Scientist: Let's work through a nanobody aimed at a TonB C-terminal domain-containing protein from the bacterium Adhaeribacter arboris. Here is the target: MKKILVVFVFNLICPFAFSQNSVLENDSTQMRVEEKMEKQPEFKGGINELSKFIKNNTIYPKQALADNISGLVVVKFVVRKDGNLSNIEVAKSLRPDLDQEAIRIVTLSNNLWSPATKNGNKVSANYYLPITFFTSKAAEKKYYKAKQ
And here is the starting nanobody, numbered straight along the chain: QVQLVESGGGLVQAGDSLRLSCAASGRTSSIYNVAWFRQAPGKEREFVAAINWSGIIRYYADSVRGRFTISKDNAKNTVNLRMNSLKSEDTAIYYCAAALNELGGNYYKPEKYDYWGQGTQVTVSS

The two are predicted to dock like this:
């Protein structure tokens, strides 16, 4: 019996999270030098653990699966310096049910992020997380083939 | 019971900004989501933006994403909608609505909201 692979995920099409806006404090010369000492927020365990987390926690919305909708949702959120998330919203929308699932996955990752640092000090920063939904293994394979 | 009162509407020019406020009173601890809907003459009420009661999660209709910002002032129990780069298509009566149950992906559906304000008019002239 062949199972239709319901999920998943995504790989990071855009491997770089954008954190620039949230750590910017324009103290002219000092800010430029300190940008070289900044680290972006990171999922604990790195990109491989983030990919695994998304894959293991995705529940494909039934209507999106029935409609055969695959695609990208980008979720924007703040990783606060205490590791809690705030300001969770969709930056790139696909449709309400998939958007809500992406939000749910990000919400579950609360406290699983290391905050950004600036000169070794924790700071709050934005993170943009692309989550790509595929209705089947075939859809995923086609997507990454075209991306090459 | 929850009561909602909108304020901040008015007449502005295209490209201007405007800020709407929705003051919530009564049993506000029962609220899960607050949303803004709008209704132009001859059209059905449409979703604009929503925020959960903690203020952590925000939702936007595609037509306003990037131009409007929803936020919550927890100290005042107000939900604000800052509207930038207004267009004539944004002309409508804007309604604040509150839901007492978790909505999941149904945040955009007016029939899922339990309490409604009276509305405030926003008119954007070209």

Scientist: Which part of the target does it sit on, and how solid is that picture?

Colleague: The site combines strand residues L85, S86, I88, E89, V90 and A91, helix residues P96, D97, Q100, I103 and T107, and loop residues N87 and S93. It offers a strand to pair with, greasy patches at I88 and I103, a negative charge at E89, and a more polar helix face around Q100. The nanobody approaches with CDR2, CDR3 and a little framework. Every structure and every outcome we discuss comes from a computer model's prediction, not from an experiment.

Scientist: Start in CDR2, with Y59F. If that were the only difference from the starting design, would binding remain the same?

Colleague: No, it is predicted to decrease, and by a lot. In the starting design, Y59 hydrogen-bonds to the target's Q100 and packs against Q100 and I103. With F59 the model no longer places the nanobody with any confidence, so there are no new contacts to read. Phenylalanine keeps the aromatic ring but loses the hydroxyl, so the lost polarity beside Q100 is a likely reason. The starting design stays the best so far.

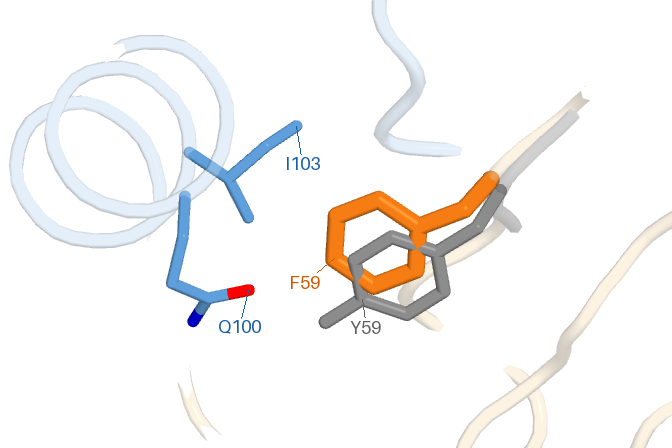
Y59F, with the old side chain in gray, the new one in orange and target residues Q100 and I103 in blue. Each close-up shows one of several predicted models, with close polar atoms joined by dashes; the description keeps to bonds found in a majority of the models.

Scientist: Next, Y32K in CDR1. Is it likely to strengthen binding?

Colleague: Yes, likely, according to the predictions, and the gain is a plain one. The contacts don't say why: neither Y32 nor K32 has a steady contact with the target. The edit swaps an aromatic side chain for a positively charged one away from the interface, and any benefit must be indirect. K32 is carried forward.

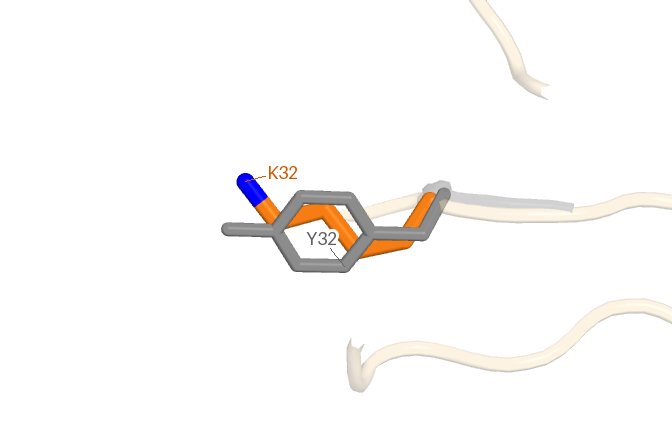
Y32K, with no target residue close enough to be drawn.

Scientist: Back to CDR2, with R58L. Does that variant lose affinity for the target?

Colleague: Yes, a large loss of affinity is predicted. R58 forms a salt bridge with the target's E89, packs on N87 and E89, and pairs through its backbone with I88. For L58 the model finds no dependable placement. Leucine has no charge to offer E89, which probably accounts for much of the damage. The best design so far keeps R58.

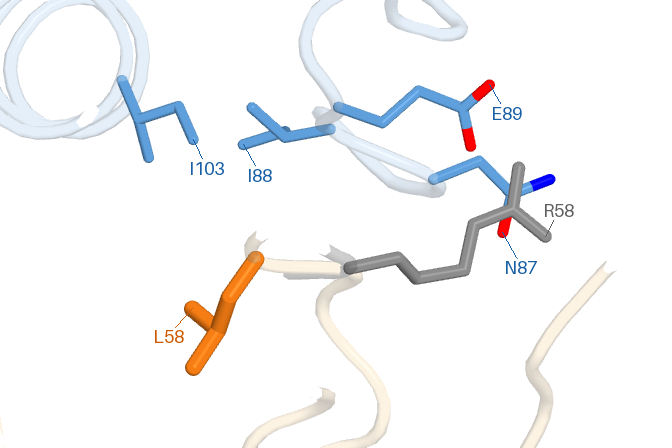
R58L, laid onto the earlier design's pose, with target residues N87, I88, E89 and I103.

Scientist: Now CDR3, with G105K. Where does that variant land relative to the best design so far?

Colleague: Far below it, by prediction. G105 makes only fleeting contact with the target's P96 and Q100, so there is little there to lose. K105 leaves the model without a trustworthy pose. Lysine is much larger than glycine and carries a charge, but the contacts don't show which property hurts. The edit is dropped.

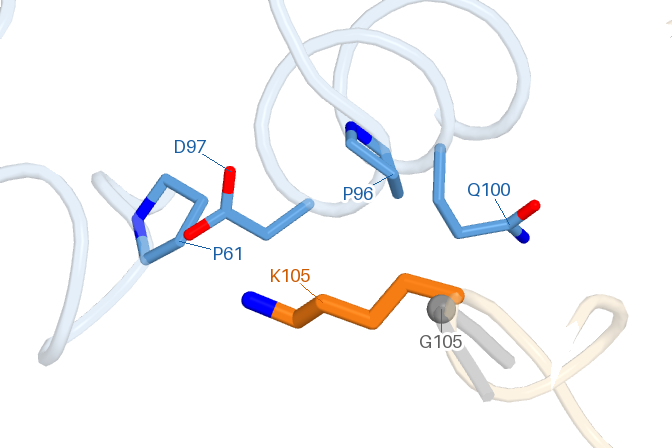
G105K, laid onto the earlier design's pose, with target residues P61, P96, D97 and Q100.

Scientist: Then a design with four edits, I56V/R58D/Y59R/G104I. If those were the only differences from the best design so far, would binding remain the same?

Colleague: No, it is expected to fall sharply. Three of the edits hit CDR2: I56 pairs through its backbone with the target's N87 and I88 and packs on I88, while R58 and Y59 hold E89 and Q100. The fourth replaces G104, which only brushes Q100. No reliable pose survives. R58D would put a negative charge near the negative E89, a plausible contributor, but the four can't be separated. None is kept.

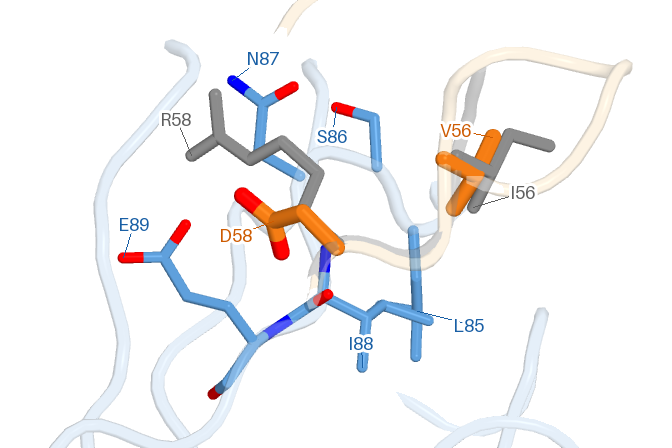
I56V and R58D from this design, laid onto the earlier design's pose, with target residues L85, S86, N87, I88 and E89.

Scientist: G105Q, then. Is it likely to strengthen binding?

Colleague: Yes, it probably does, with a plain predicted gain. Where G105 had only grazed P96 and Q100, Q105 packs on the target's D97 and Q100. Glutamine brings a polar, uncharged side chain to a polar patch, which may be why it suits this spot. Size alone can't be what sank K105, since glutamine is also far bigger than glycine. Q105 joins the best design so far.

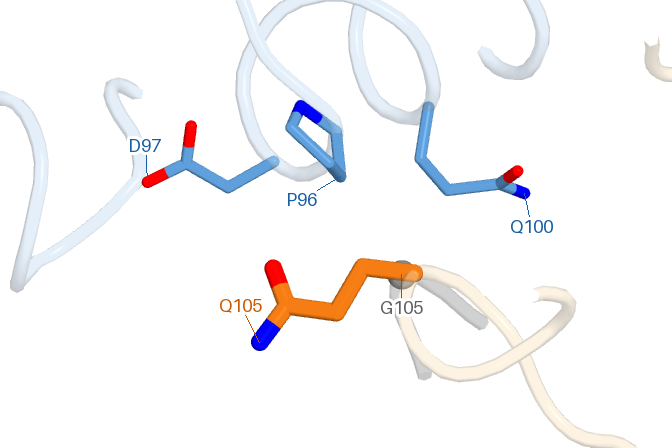
G105Q, with target residues P96, D97 and Q100.

Scientist: Another four together: I57L/R58H/G104R/Y108D. Does this variant lose affinity for the target?

Colleague: Yes, and the predicted loss is large. Before the change, I57 packs on the target's I88 and I103, R58 holds E89, G104 skims Q100, and Y108 packs on P96. Afterwards the model can't settle on a pose. Histidine is a weaker partner for E89 than arginine, being mostly uncharged at neutral pH, and aspartate gives P96 a charge in place of a ring. Either could matter, but the design doesn't tell us which edit does the harm. All four are discarded.

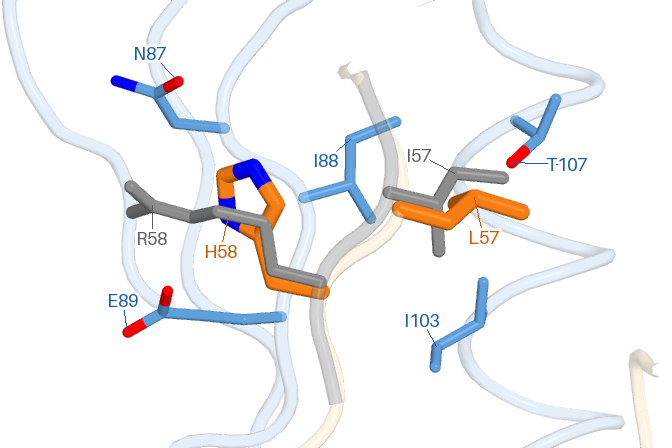
I57L and R58H from this design, laid onto the earlier design's pose, with target residues N87, I88, E89, I103 and T107.

Scientist: L100T, at the start of CDR3. Where does it land relative to the best design so far?

Colleague: On par, as far as the model can tell. Neither L100 nor T100 has a steady contact with the target, so trading a greasy side chain for a small polar one changes nothing visible at the interface. With no gain, L100 stays.

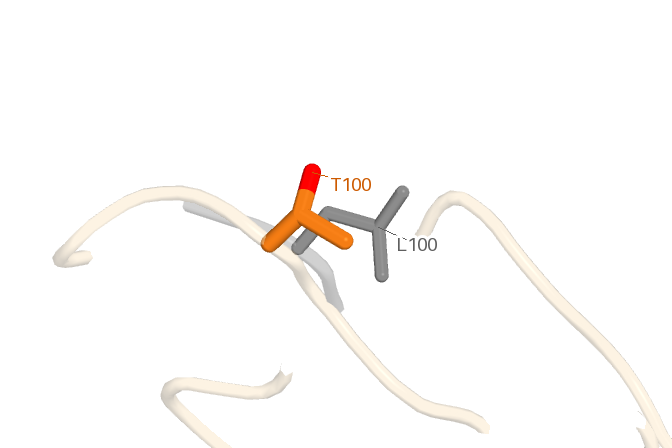
L100T, with no target residue close enough to be drawn.

Scientist: Four edits within CDR3: E102D/L103P/G104T/N106Y. If they were the only differences from the best design so far, would binding remain the same?

Colleague: No, it is predicted to increase, plainly. Yet the listed contacts hardly move. Positions 102, 103 and 106 have no steady target contact before or after, and T104 brushes the target's Q100 just as G104 did. Proline is stiffer than leucine, so a change in the loop's own shape is possible, but that is a guess, and the credit belongs to the group. All four are carried forward.

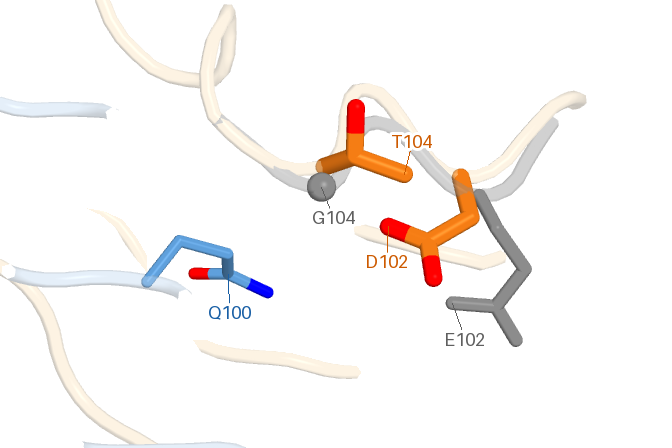
E102D and G104T from this design, with target residue Q100.

Scientist: Now Y108R alone. Is it likely to strengthen binding?

Colleague: No, it probably weakens it; the predicted drop is plain, though the nanobody still finds its place. Y108 packs on the target's P96, and so does R108. Contact alone therefore isn't enough. An aromatic ring often suits proline better than a charged chain does, which may explain the difference. Y108 stays.

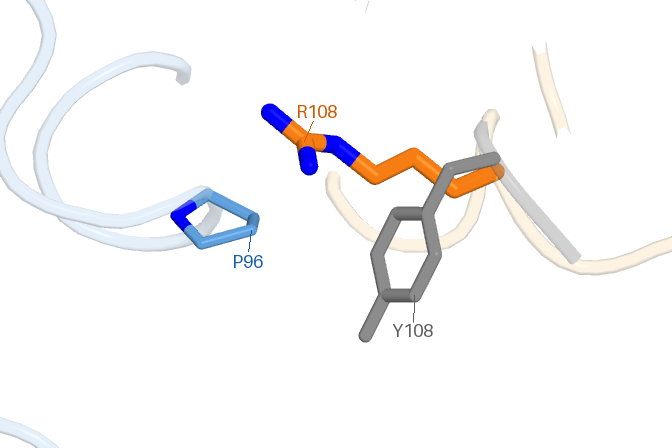
Y108R, with target residue P96.

Scientist: Y59F comes back in company: Y59F/T104I/Q105E/Y108V. Does this variant lose affinity?

Colleague: Yes, heavily, by prediction, with no confident placement left. Y59 had its hydrogen bond to the target's Q100, Q105 packed on D97 and Q100, Y108 on P96, and T104 only brushed Q100. Y59F was ruinous alone in an earlier background, so it may well be enough here too. Q105E also sets a negative charge near D97, but its share is unknown. The best design so far is unchanged.

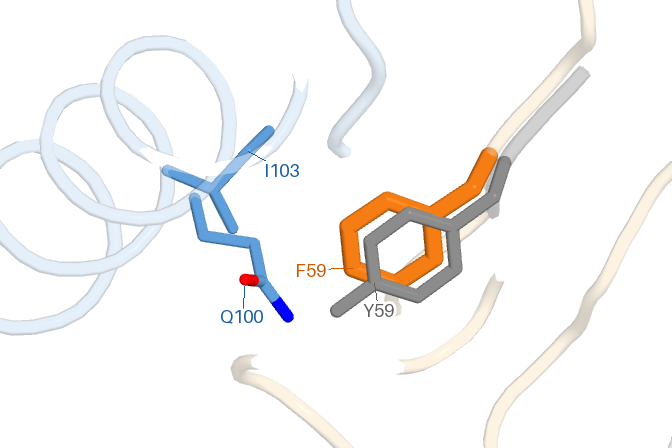
Y59F from this design, with target residues Q100 and I103.

Scientist: I56G/T104G/Q105Y/K109R. Where does that one land?

Colleague: Far below the best design so far, the model predicts, again without a usable pose. I56 had packed on the target's I88, and glycine has no side chain to do that, a likely weakness. Q105 gives up its place against D97 and Q100 to a bulkier aromatic residue. T104 had only a glancing contact and K109 no steady one. The blame can't be divided, and nothing is kept.

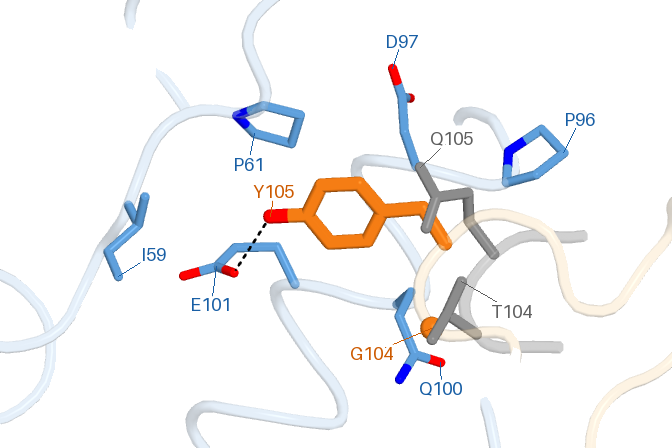
T104G and Q105Y from this design, with target residues I59, P61, P96, D97, Q100 and E101.

Scientist: And I56G/R58T/Y106M/Y107F: if those were the only differences, would binding remain the same?

Colleague: No, a steep decrease is predicted, and the pose is lost. I56 and R58 are both anchors along the target's strand, at I88 and E89. Glycine removes the greasy side chain and threonine the positive charge, so those two are the natural suspects. Y106 had no steady contact, and Y107 by now only brushes P96. Still, this is a verdict on four edits at once, and all are dropped.

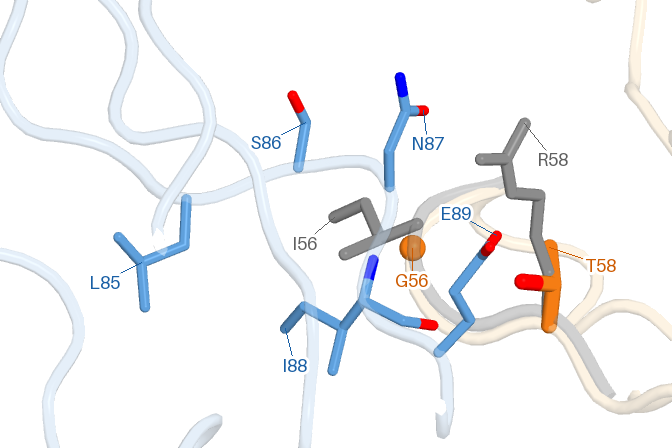
I56G and R58T from this design, laid onto the earlier design's pose, with target residues L85, S86, N87, I88 and E89.

Scientist: I56T/T104V/Q105K/Y107P. Is that likely to strengthen binding?

Colleague: No, it probably weakens it severely, and the model offers no credible pose. I56T puts a smaller, more polar side chain where isoleucine packed on the target's I88. Q105K restores the lysine that failed alone when it replaced glycine. Both fit the result, but T104V and Y107P changed too, so none can be singled out. The best design so far stands.

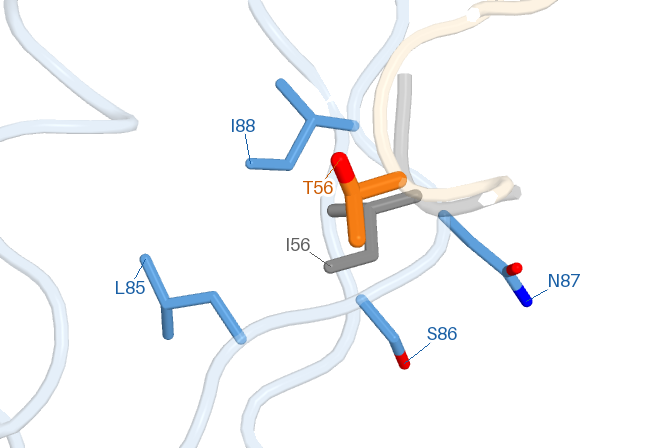
I56T from this design, laid onto the earlier design's pose, with target residues L85, S86, N87 and I88.

Scientist: Last, Y108K. Does it lose affinity for the target?

Colleague: Yes, a plain loss is predicted, though not a collapse. Y108 packs on the target's P96, while K108 has no steady contact. Y59 also stops packing on Q100, so the effect reaches beyond the edited position. Lysine lacks the aromatic ring, as arginine did, which is the likely common thread. Y108 is retained.

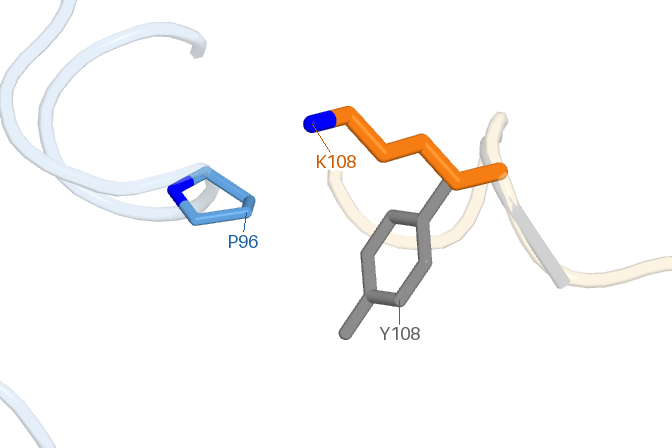
Y108K, with target residue P96.

Scientist: So which design finishes on top?

Colleague: The one carrying Y32K, G105Q and the group E102D/L103P/G104T/N106Y. It is predicted to be far better than the starting design, with moderate confidence in its interface. Its sequence: QVQLVESGGGLVQAGDSLRLSCAASGRTSSIKNVAWFRQAPGKEREFVAAINWSGIIRYYADSVRGRFTISKDNAKNTVNLRMNSLKSEDTAIYYCAAALNDPTQYYYKPEKYDYWGQGTQVTVSS

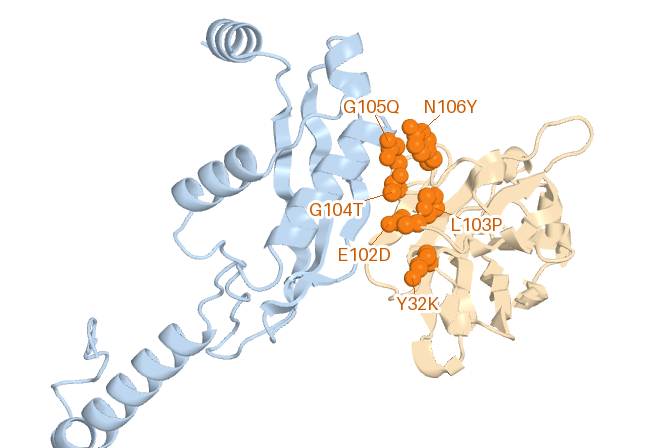
The whole final complex, with the target in pale blue, the nanobody in pale orange and the side chains that differ from the start as orange spheres.

Scientist: What does this target want from a binder, then?

Colleague: The predictions favor a CDR2 that holds the strand and a CDR3 that covers the start of the helix. At 58 they favor arginine, facing E89: leucine fails alone, and aspartate, histidine and threonine appear only in failed groups. At 59 they favor tyrosine, with both ring and hydroxyl, by Q100 and I103. At 56 and 57, isoleucine suits the greasy I88 and I103, though replacements were only tried in groups, so that lesson is softer.

Scientist: And CDR3?

Colleague: At 105, a polar, uncharged glutamine beside D97 and Q100 is favored. Avoid lysine there; glutamate and tyrosine are doubtful, having failed only in company. At 108, keep the aromatic tyrosine against P96, since arginine and lysine each weaken the prediction. Y60 packs on E89 and R65 hydrogen-bonds to the backbone of V90, but neither was varied. Finally, Y32K and the CDR3 group show predicted gains that the contacts don't explain, so positions away from the interface deserve testing too.